Researcher: This site on Cupin mixes aromatic and aliphatic side chains with charged groups and backbone available for hydrogen bonding. How can a binder cover the greasy parts without leaving polar groups stripped of water and unpaired?

The target sequence is: MTVTKINIKSTLDSISELWKLKEVGRVNNHRLQMIKLKGEFEMHKHDEGDKLFYVLEGTLFLEFPTKEVEEIKEGECVIVPKSLEQKPFSPDGVSLLILELA

The starting design, a 75-residue helical minibinder, is: QSIVEKVKEQVQRMRRMMEEGASPNKILQALNEFNSENGLSFDAFVELVKEYGSEEEIRILEEVLERFRKEFGHI

Folding the sequences together gives this model.
């Protein structure tokens, strides 16, 4: 039996492409992933399960169908319930740690 | 050059990127850069293509969006 240690800073520094998920580990039946994104994508939802976004650097914005926008700053996280529509965006860029069902 | 002409050119650029094997994340990055340079939102770009684009350009956009959904729909 061994433990898995993940250096988040060095792993994040290894990511050179925007909008490309990198799986960095598994916890039970969940995958732990990292991504850098800048700009936006269209409104969508995740029917598979809840999703946690933790902001490592920068700021994430989530727009909802009500047009309300939630701002998630460095060191904060947000849990998006399954099937809730949201549009992620970050005009200045954001780096995320993501936990979701595998 | 008008914004409509620039938008139509960007659609053709994305088509060429797809033909050359560019990944969906590279195509989205190019679109976001174009939109930022031109003061457009993602939705505004889509609306302009749907309103002023040829049937071919609309079909290209729809294929691009489908690739985005497949790749990014779980983000």
């Amino acid at each position: 039996m061994t433990v898995t240690k993940i250096n988040i800073k060095s792993t994040l520094d290894s990511i050179s492409e925007l909008w490309k998920l990198k799986e960095v580990g598994r916890v039970n039946n969940h995958r732990l992933q990292m991504i850098k994104l800048k700009g936006e994508f269209e409104m969508h939802k995740h029917d598979e399960g809840d999703k946690l976004f933790y902001v490592l650097e920068g700021t994430l914005f989530l727009e909802f169908p009500t047009k309300e926008v939630e701002e998630i700053k460095e060191g904060e996280c947000v849990i998006v319930p399954k099937s809730l529509e949201q549009k992620p965006f970050s005009p200045d860029g954001v780096s995320l740690l993501i936990l979701e069902l595998a | 050059q008008s914004i409509v002409e620039k938008v139509k050119e960007q659609v053709q650029r994305m088509r060429r990127m797809m033909e050359e094997g560019a990944s969906p994340n590279k195509i989205l990055q190019a679109l976001n850069e174009f939109n930022s340079e031109n003061g457009l939102s993602f939705d505004a770009f889509v609306e302009l293509v749907k309103e002023y684009g040829s049937e071919e350009e609309i079909r290209i956009l729809e294929e691009v969006l489908e690739r985005f959904r497949k790749e990014f729909g779980h983000i």

Modeller: We can compare each mutant with the baseline, the best design so far, which changes only when a mutant ranks better. All structures are modelled, and every statement about binding is a prediction from those interfaces, not a measurement.

Researcher: What happens with L28F/N32V, in the binder's second helix?

Modeller: It ranks about the same, so neither substitution is kept. L28 rests against target W19, and the larger F28 also reaches target F41. V32 loses N32's hydrogen bond to the target E40 backbone. A packing gain may offset a polar loss, but the pair leaves that unresolved.

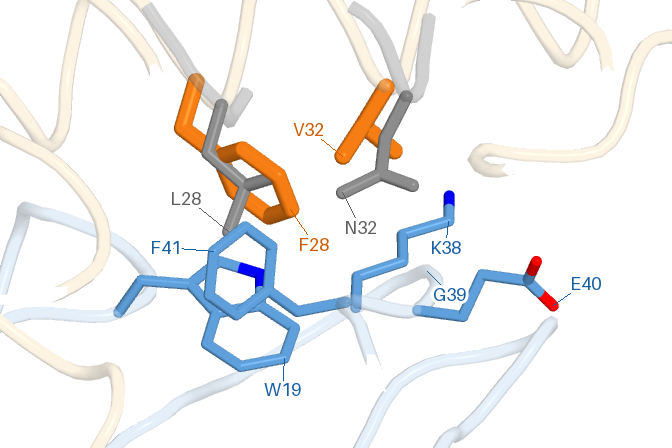
L28F/N32V is shown with target W19, G39, E40 and F41, with old side chains gray, new ones orange and target residues blue. Throughout, dashed lines are the polar contacts of just the one model drawn; the discussion ignores those that don't recur across predictions.

Researcher: And I75L, at the tip of the binder's tail?

Modeller: Predicted affinity is essentially unchanged, and I75 stays. Both isomers contact target L21 and I35, and their backbones hydrogen-bond to target H44 and H46. Leucine also touches target W19, without evident benefit.

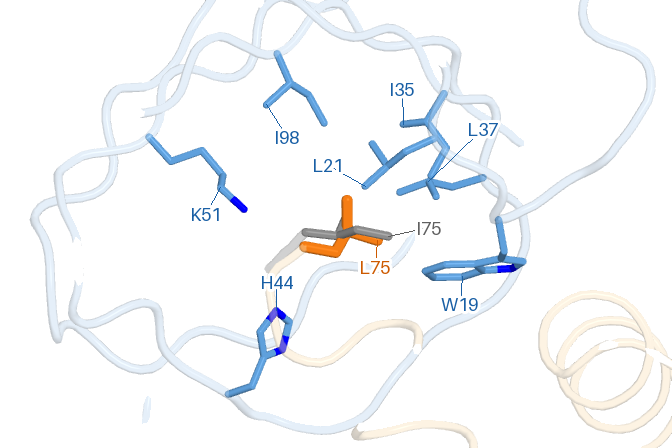
I75L is shown among target W19, L21, I35 and H44.

Researcher: How does L28K/R69Y fare, spanning the second and fourth helices?

Modeller: It ranks worse and is dropped. It replaces the leucine against target W19 with a charge and removes the arginine that forms a salt bridge with target E42. Either could hurt, but the mutant's placement is too uncertain to describe new contacts.

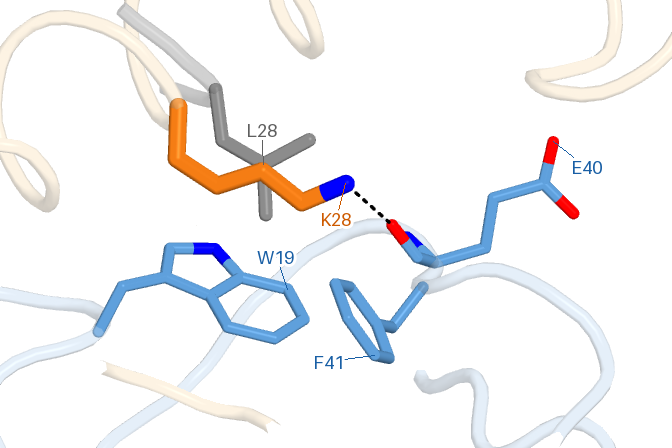
L28K is shown with target W19, E40 and F41.

Researcher: What about F72L, in the fourth helix?

Modeller: This is a better predicted binder and becomes the baseline. F72 contacts target W19 and F41, while L72 retains only F41. The smaller side chain may let its neighbours settle more comfortably, though the contacts alone don't explain the gain.

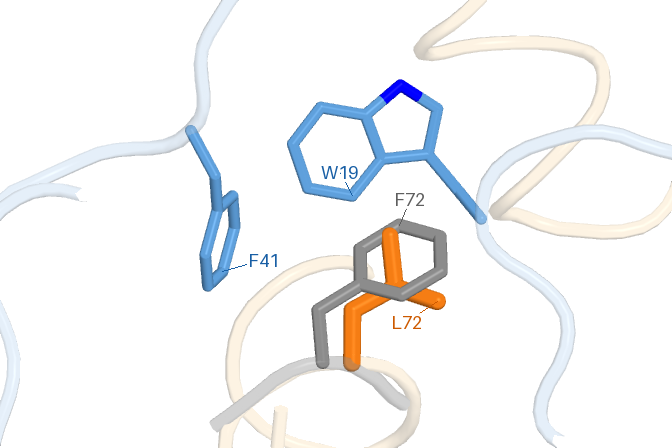
F72L is shown beside target W19 and F41.

Researcher: What does N32D/F34V do in the second helix?

Modeller: It is predicted to weaken binding greatly and is discarded. N32 lies against target G39 and hydrogen-bonds to the E40 backbone; D32 only grazes that loop, perhaps because its carboxylate cannot donate a hydrogen bond. Binder position 34 has no stable target contact either way, but shrinking it could disturb the fold.

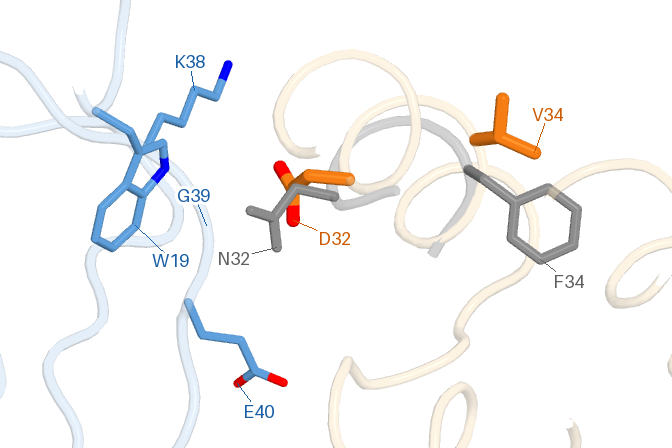
N32D/F34V is shown with target W19, K38, G39 and E40.

Researcher: And L28M/A44G, in the second and third helices?

Modeller: Predicted affinity is higher, and both substitutions join F72L in the baseline. M28 contacts target W19 and F41, as L28 does by this stage, while position 44 stays off the interface. Binder L72 gains target W19 and binder H74 gains a hydrogen bond to target E100, although I75 loses target L21. Flexible methionine may fit the rings better, but its effect can't be separated from the glycine's.

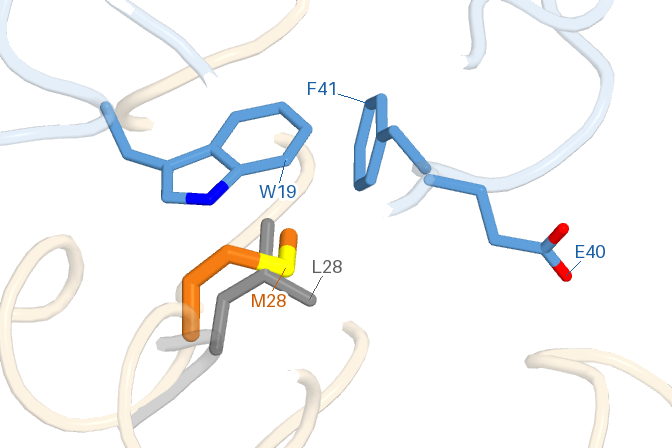
L28M is shown with target W19, E40 and F41.

Researcher: How about F68I/L72W, both in the fourth helix?

Modeller: That ranks far worse, so the baseline holds. Both positions still touch target F41, and W72 keeps target W19, but binder I75 loses target W19, I35 and P88. Bulky tryptophan may displace the tail, though F68I could contribute too.

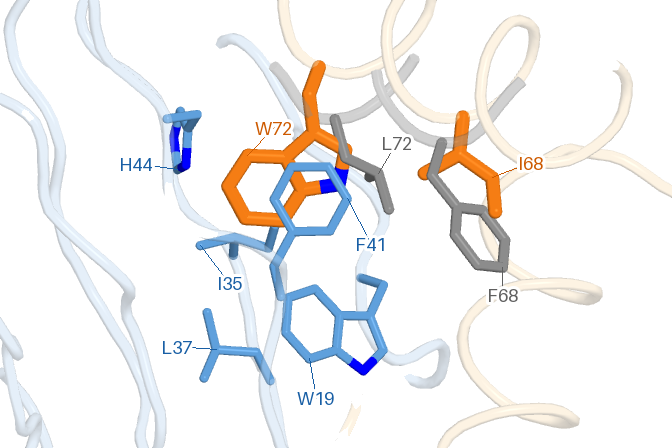
F68I/L72W is shown with target W19, I35, L37 and F41.

Researcher: What does M28E do on its own?

Modeller: Predicted affinity is far lower, and methionine stays. E28 keeps target W19 but loses F41, while the binder's tail loses target E100 and P88. The likely problem is the cost of removing water from a carboxylate to place it against aromatic rings.

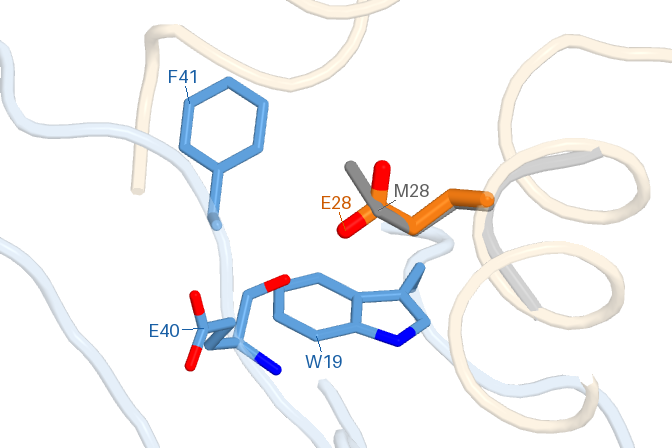
M28E is shown beside target W19, E40 and F41.

Researcher: And N32H/I75T, in the second helix and the tail?

Modeller: It is a far poorer predicted binder and is set aside. H32 loses the hydrogen bond to the target E40 backbone. I75 nestles among target W19, I35, L37 and P88, with its backbone bonded to target H44, H46 and Q86; the smaller, polar T75 merely brushes target E48. Both attachments go together, so neither takes sole blame.

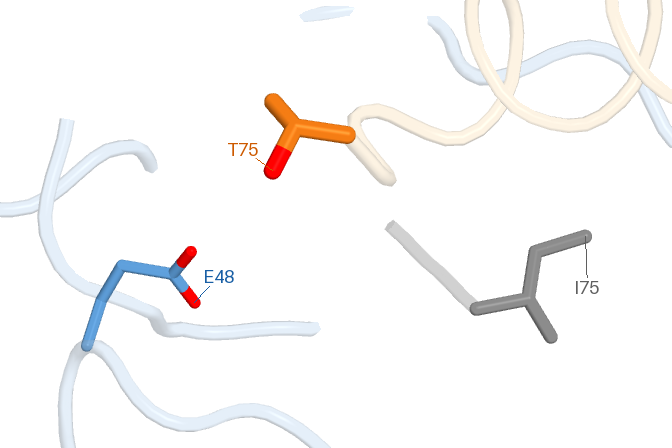
I75T is shown near target E48, with the old binder overlaid on the new pose.

Researcher: What about the neighbouring tail substitution H74E?

Modeller: It ranks worse, so H74 remains. Histidine hydrogen-bonds to target E100 and, through its backbone, to target K51. E74 instead lies against target H44 and near target E42, where like charges probably repel.

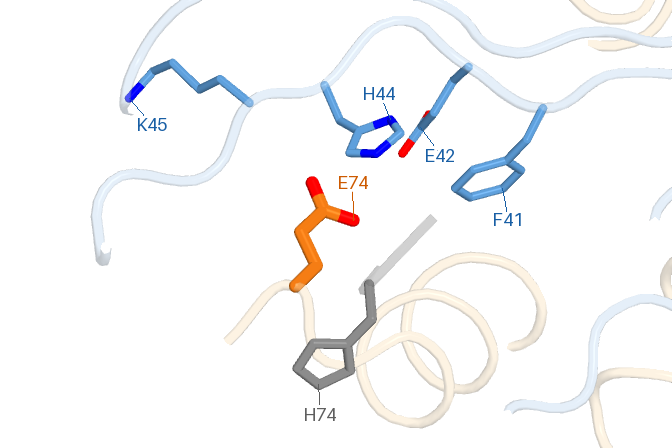
H74E is shown with target F41, E42, H44 and K45, with the old binder overlaid on the new pose.

Researcher: How does L72Q compare?

Modeller: It ranks level with the baseline, which keeps L72. Glutamine retains target W19, trades F41 for K20, and hydrogen-bonds to the target L21 backbone. That bond may compensate for lost packing, so this position apparently need not be hydrophobic.

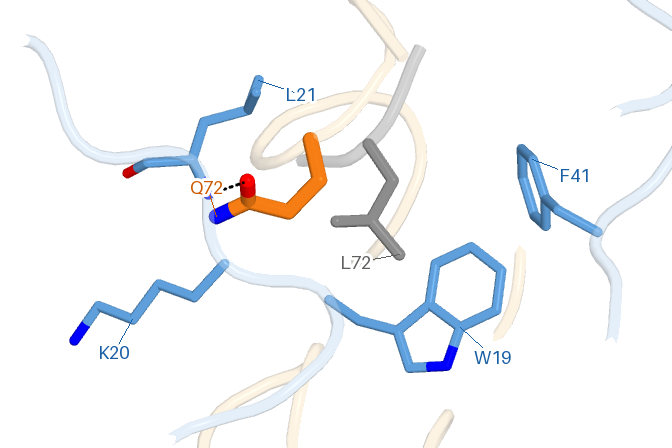
L72Q is shown with target W19, K20, L21 and F41.

Researcher: And R15K, in the first helix?

Modeller: Predicted binding hardly changes, and R15 stays. The substitution preserves the positive charge, and neither side chain consistently reaches the target.

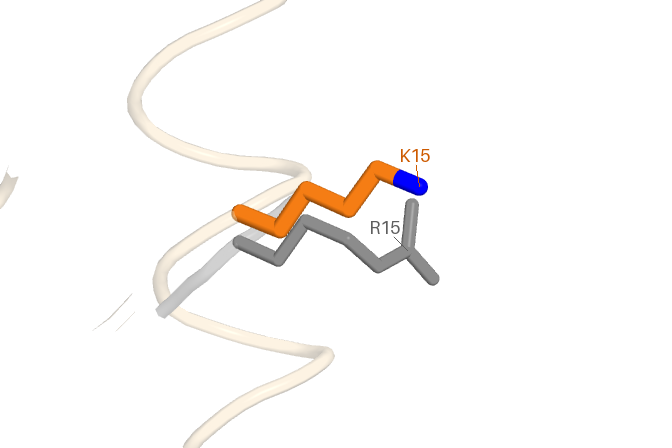
R15K is shown with no target residue close enough to draw.

Researcher: What happens with Q29G, in the second helix?

Modeller: It is predicted to weaken binding and isn't kept. Q29 leans on target L18, whereas glycine only skims target W19. Losing that packing is a plausible cause, and glycine may also loosen the helix.

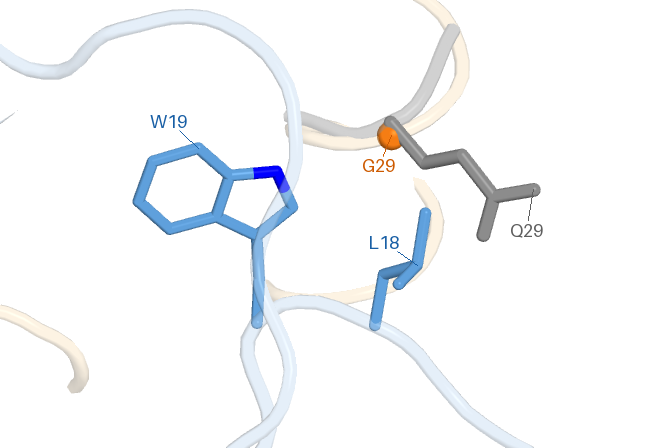
Q29G is shown beside target L18 and W19.

Researcher: What about F42Y, in the third helix?

Modeller: This mutant ranks better and becomes the baseline. Both rings lie along target E40, F41 and E42, and both residues hydrogen-bond through their backbone to E40. The added hydroxyl may suit this partly polar surface, but no new contact accounts for the gain.

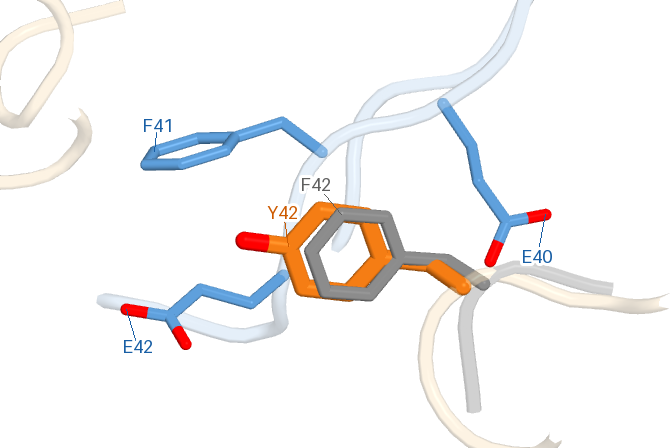
F42Y is shown with target E40, F41 and E42.

Researcher: How does M28R/N32S do?

Modeller: It ranks far worse, leaving the baseline intact. R28 keeps target W19 and hydrogen-bonds to the target E40 backbone, but S32 loses asparagine's bond there. Both R28 and binder Y42 lose target F41. Charge again seems ill-suited to the aromatic patch, although the shorter serine may share responsibility.

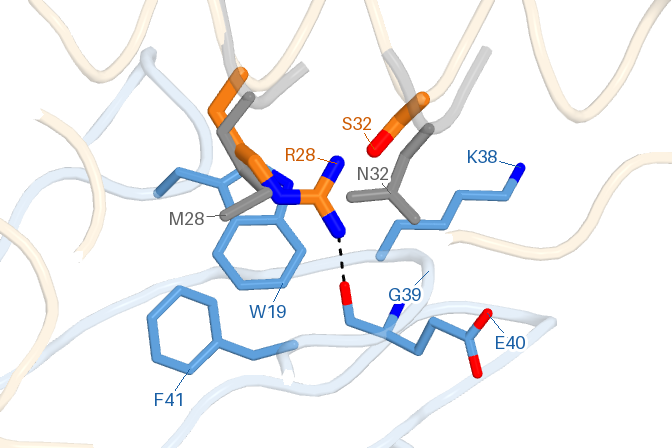
M28R/N32S is shown with target W19, K38, E40 and F41.

Researcher: And G73F/H74W, in the tail?

Modeller: Predicted affinity is lower, so neither is carried forward. F73 touches target L21 but gives up glycine's backbone hydrogen bond to target H46. The W74 backbone bonds to target H46 and K51, yet histidine's bond to target E100 is gone. That loss, or the added bulk in the loop, could explain the result.

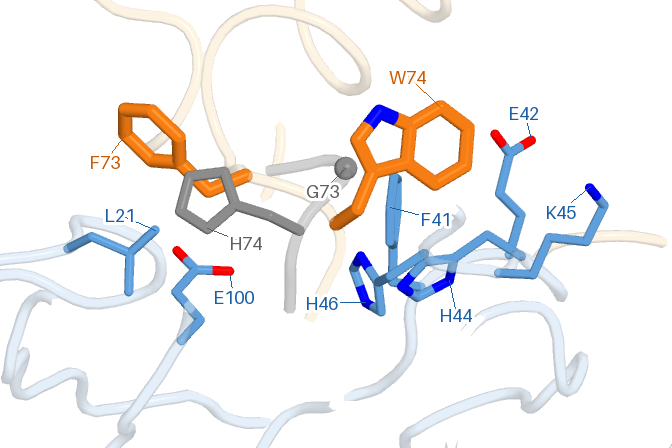
G73F/H74W is shown with target L21, H44, H46 and E100.

Researcher: What does E47R/E66R do, in the third and fourth helices?

Modeller: The ranking is about the same, and both glutamates stay. Neither position holds a target contact before or after, which probably explains why reversing their charges matters so little.

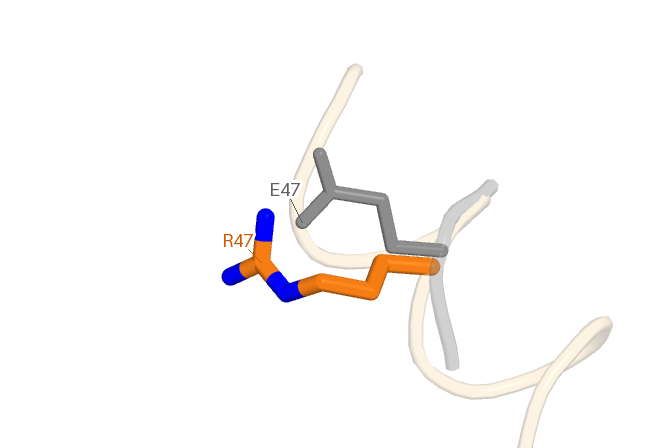
E47R is shown with no target residue within drawing range.

Researcher: And E20A, in the binder's first helix?

Modeller: Predicted affinity is similar, so the baseline stands. Neither side chain engages the target steadily. Binder H74 loses its packing against target L21 and E100, with no apparent penalty.

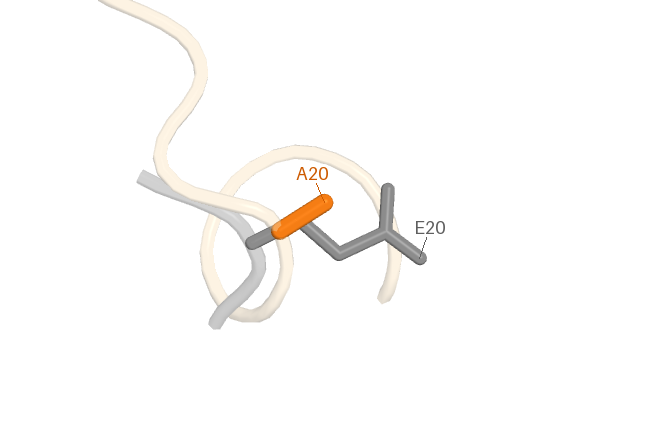
E20A is shown with no target residue near enough to include.

Researcher: Which design is best overall?

Modeller: The one carrying L28M/F42Y/A44G/F72L. It ranks far better than the start, and its interface is predicted with confidence.

Its sequence is: QSIVEKVKEQVQRMRRMMEEGASPNKIMQALNEFNSENGLSYDGFVELVKEYGSEEEIRILEEVLERFRKELGHI

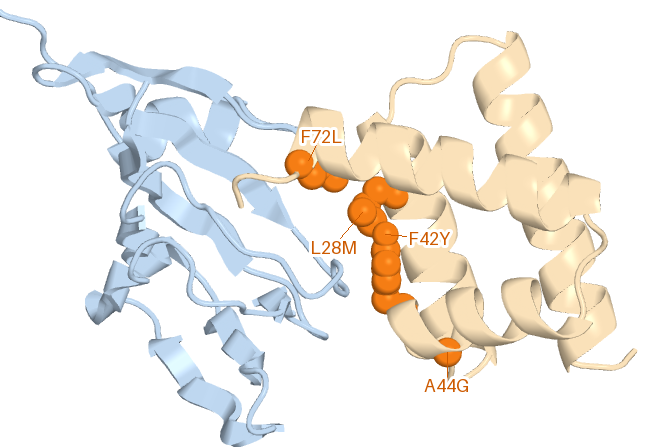
The whole final complex is shown with the target pale blue, the binder pale orange and the side chains that differ from the start as orange spheres.

Researcher: So what does this target want from a binder?

Modeller: The predictions favor hydrophobic cover for target W19 and F41, supplied by binder M28, F68 and L72, with Y42 lying along target residues 40 to 42. Position 28 suits a nonpolar side chain, and tyrosine outranks phenylalanine at 42. At 72, leucine outranks phenylalanine and glutamine does about as well as leucine, suggesting that moderate size matters.

Around that patch, the favored design pairs its polar groups. Binder N25 and N32 hydrogen-bond to the target backbone, although N32V is tolerated alongside L28F. Binder K26, D43 and R69 form salt bridges with target E17, K87 and E42, respectively, though none is tested alone. In the tail, the predictions favor G73, a histidine at 74 to meet target E100, and isoleucine or leucine at 75.

They argue against charge at 28, most clearly glutamate, and against glycine at 29 or glutamate at 74. Less certainly, since the substitutions come in pairs, they disfavor aspartate, histidine or serine at 32, larger aromatics at 73 and 74, and threonine at 75. The substitutions at 15, 20, 47 and 66, away from the interface, offer no predicted gain.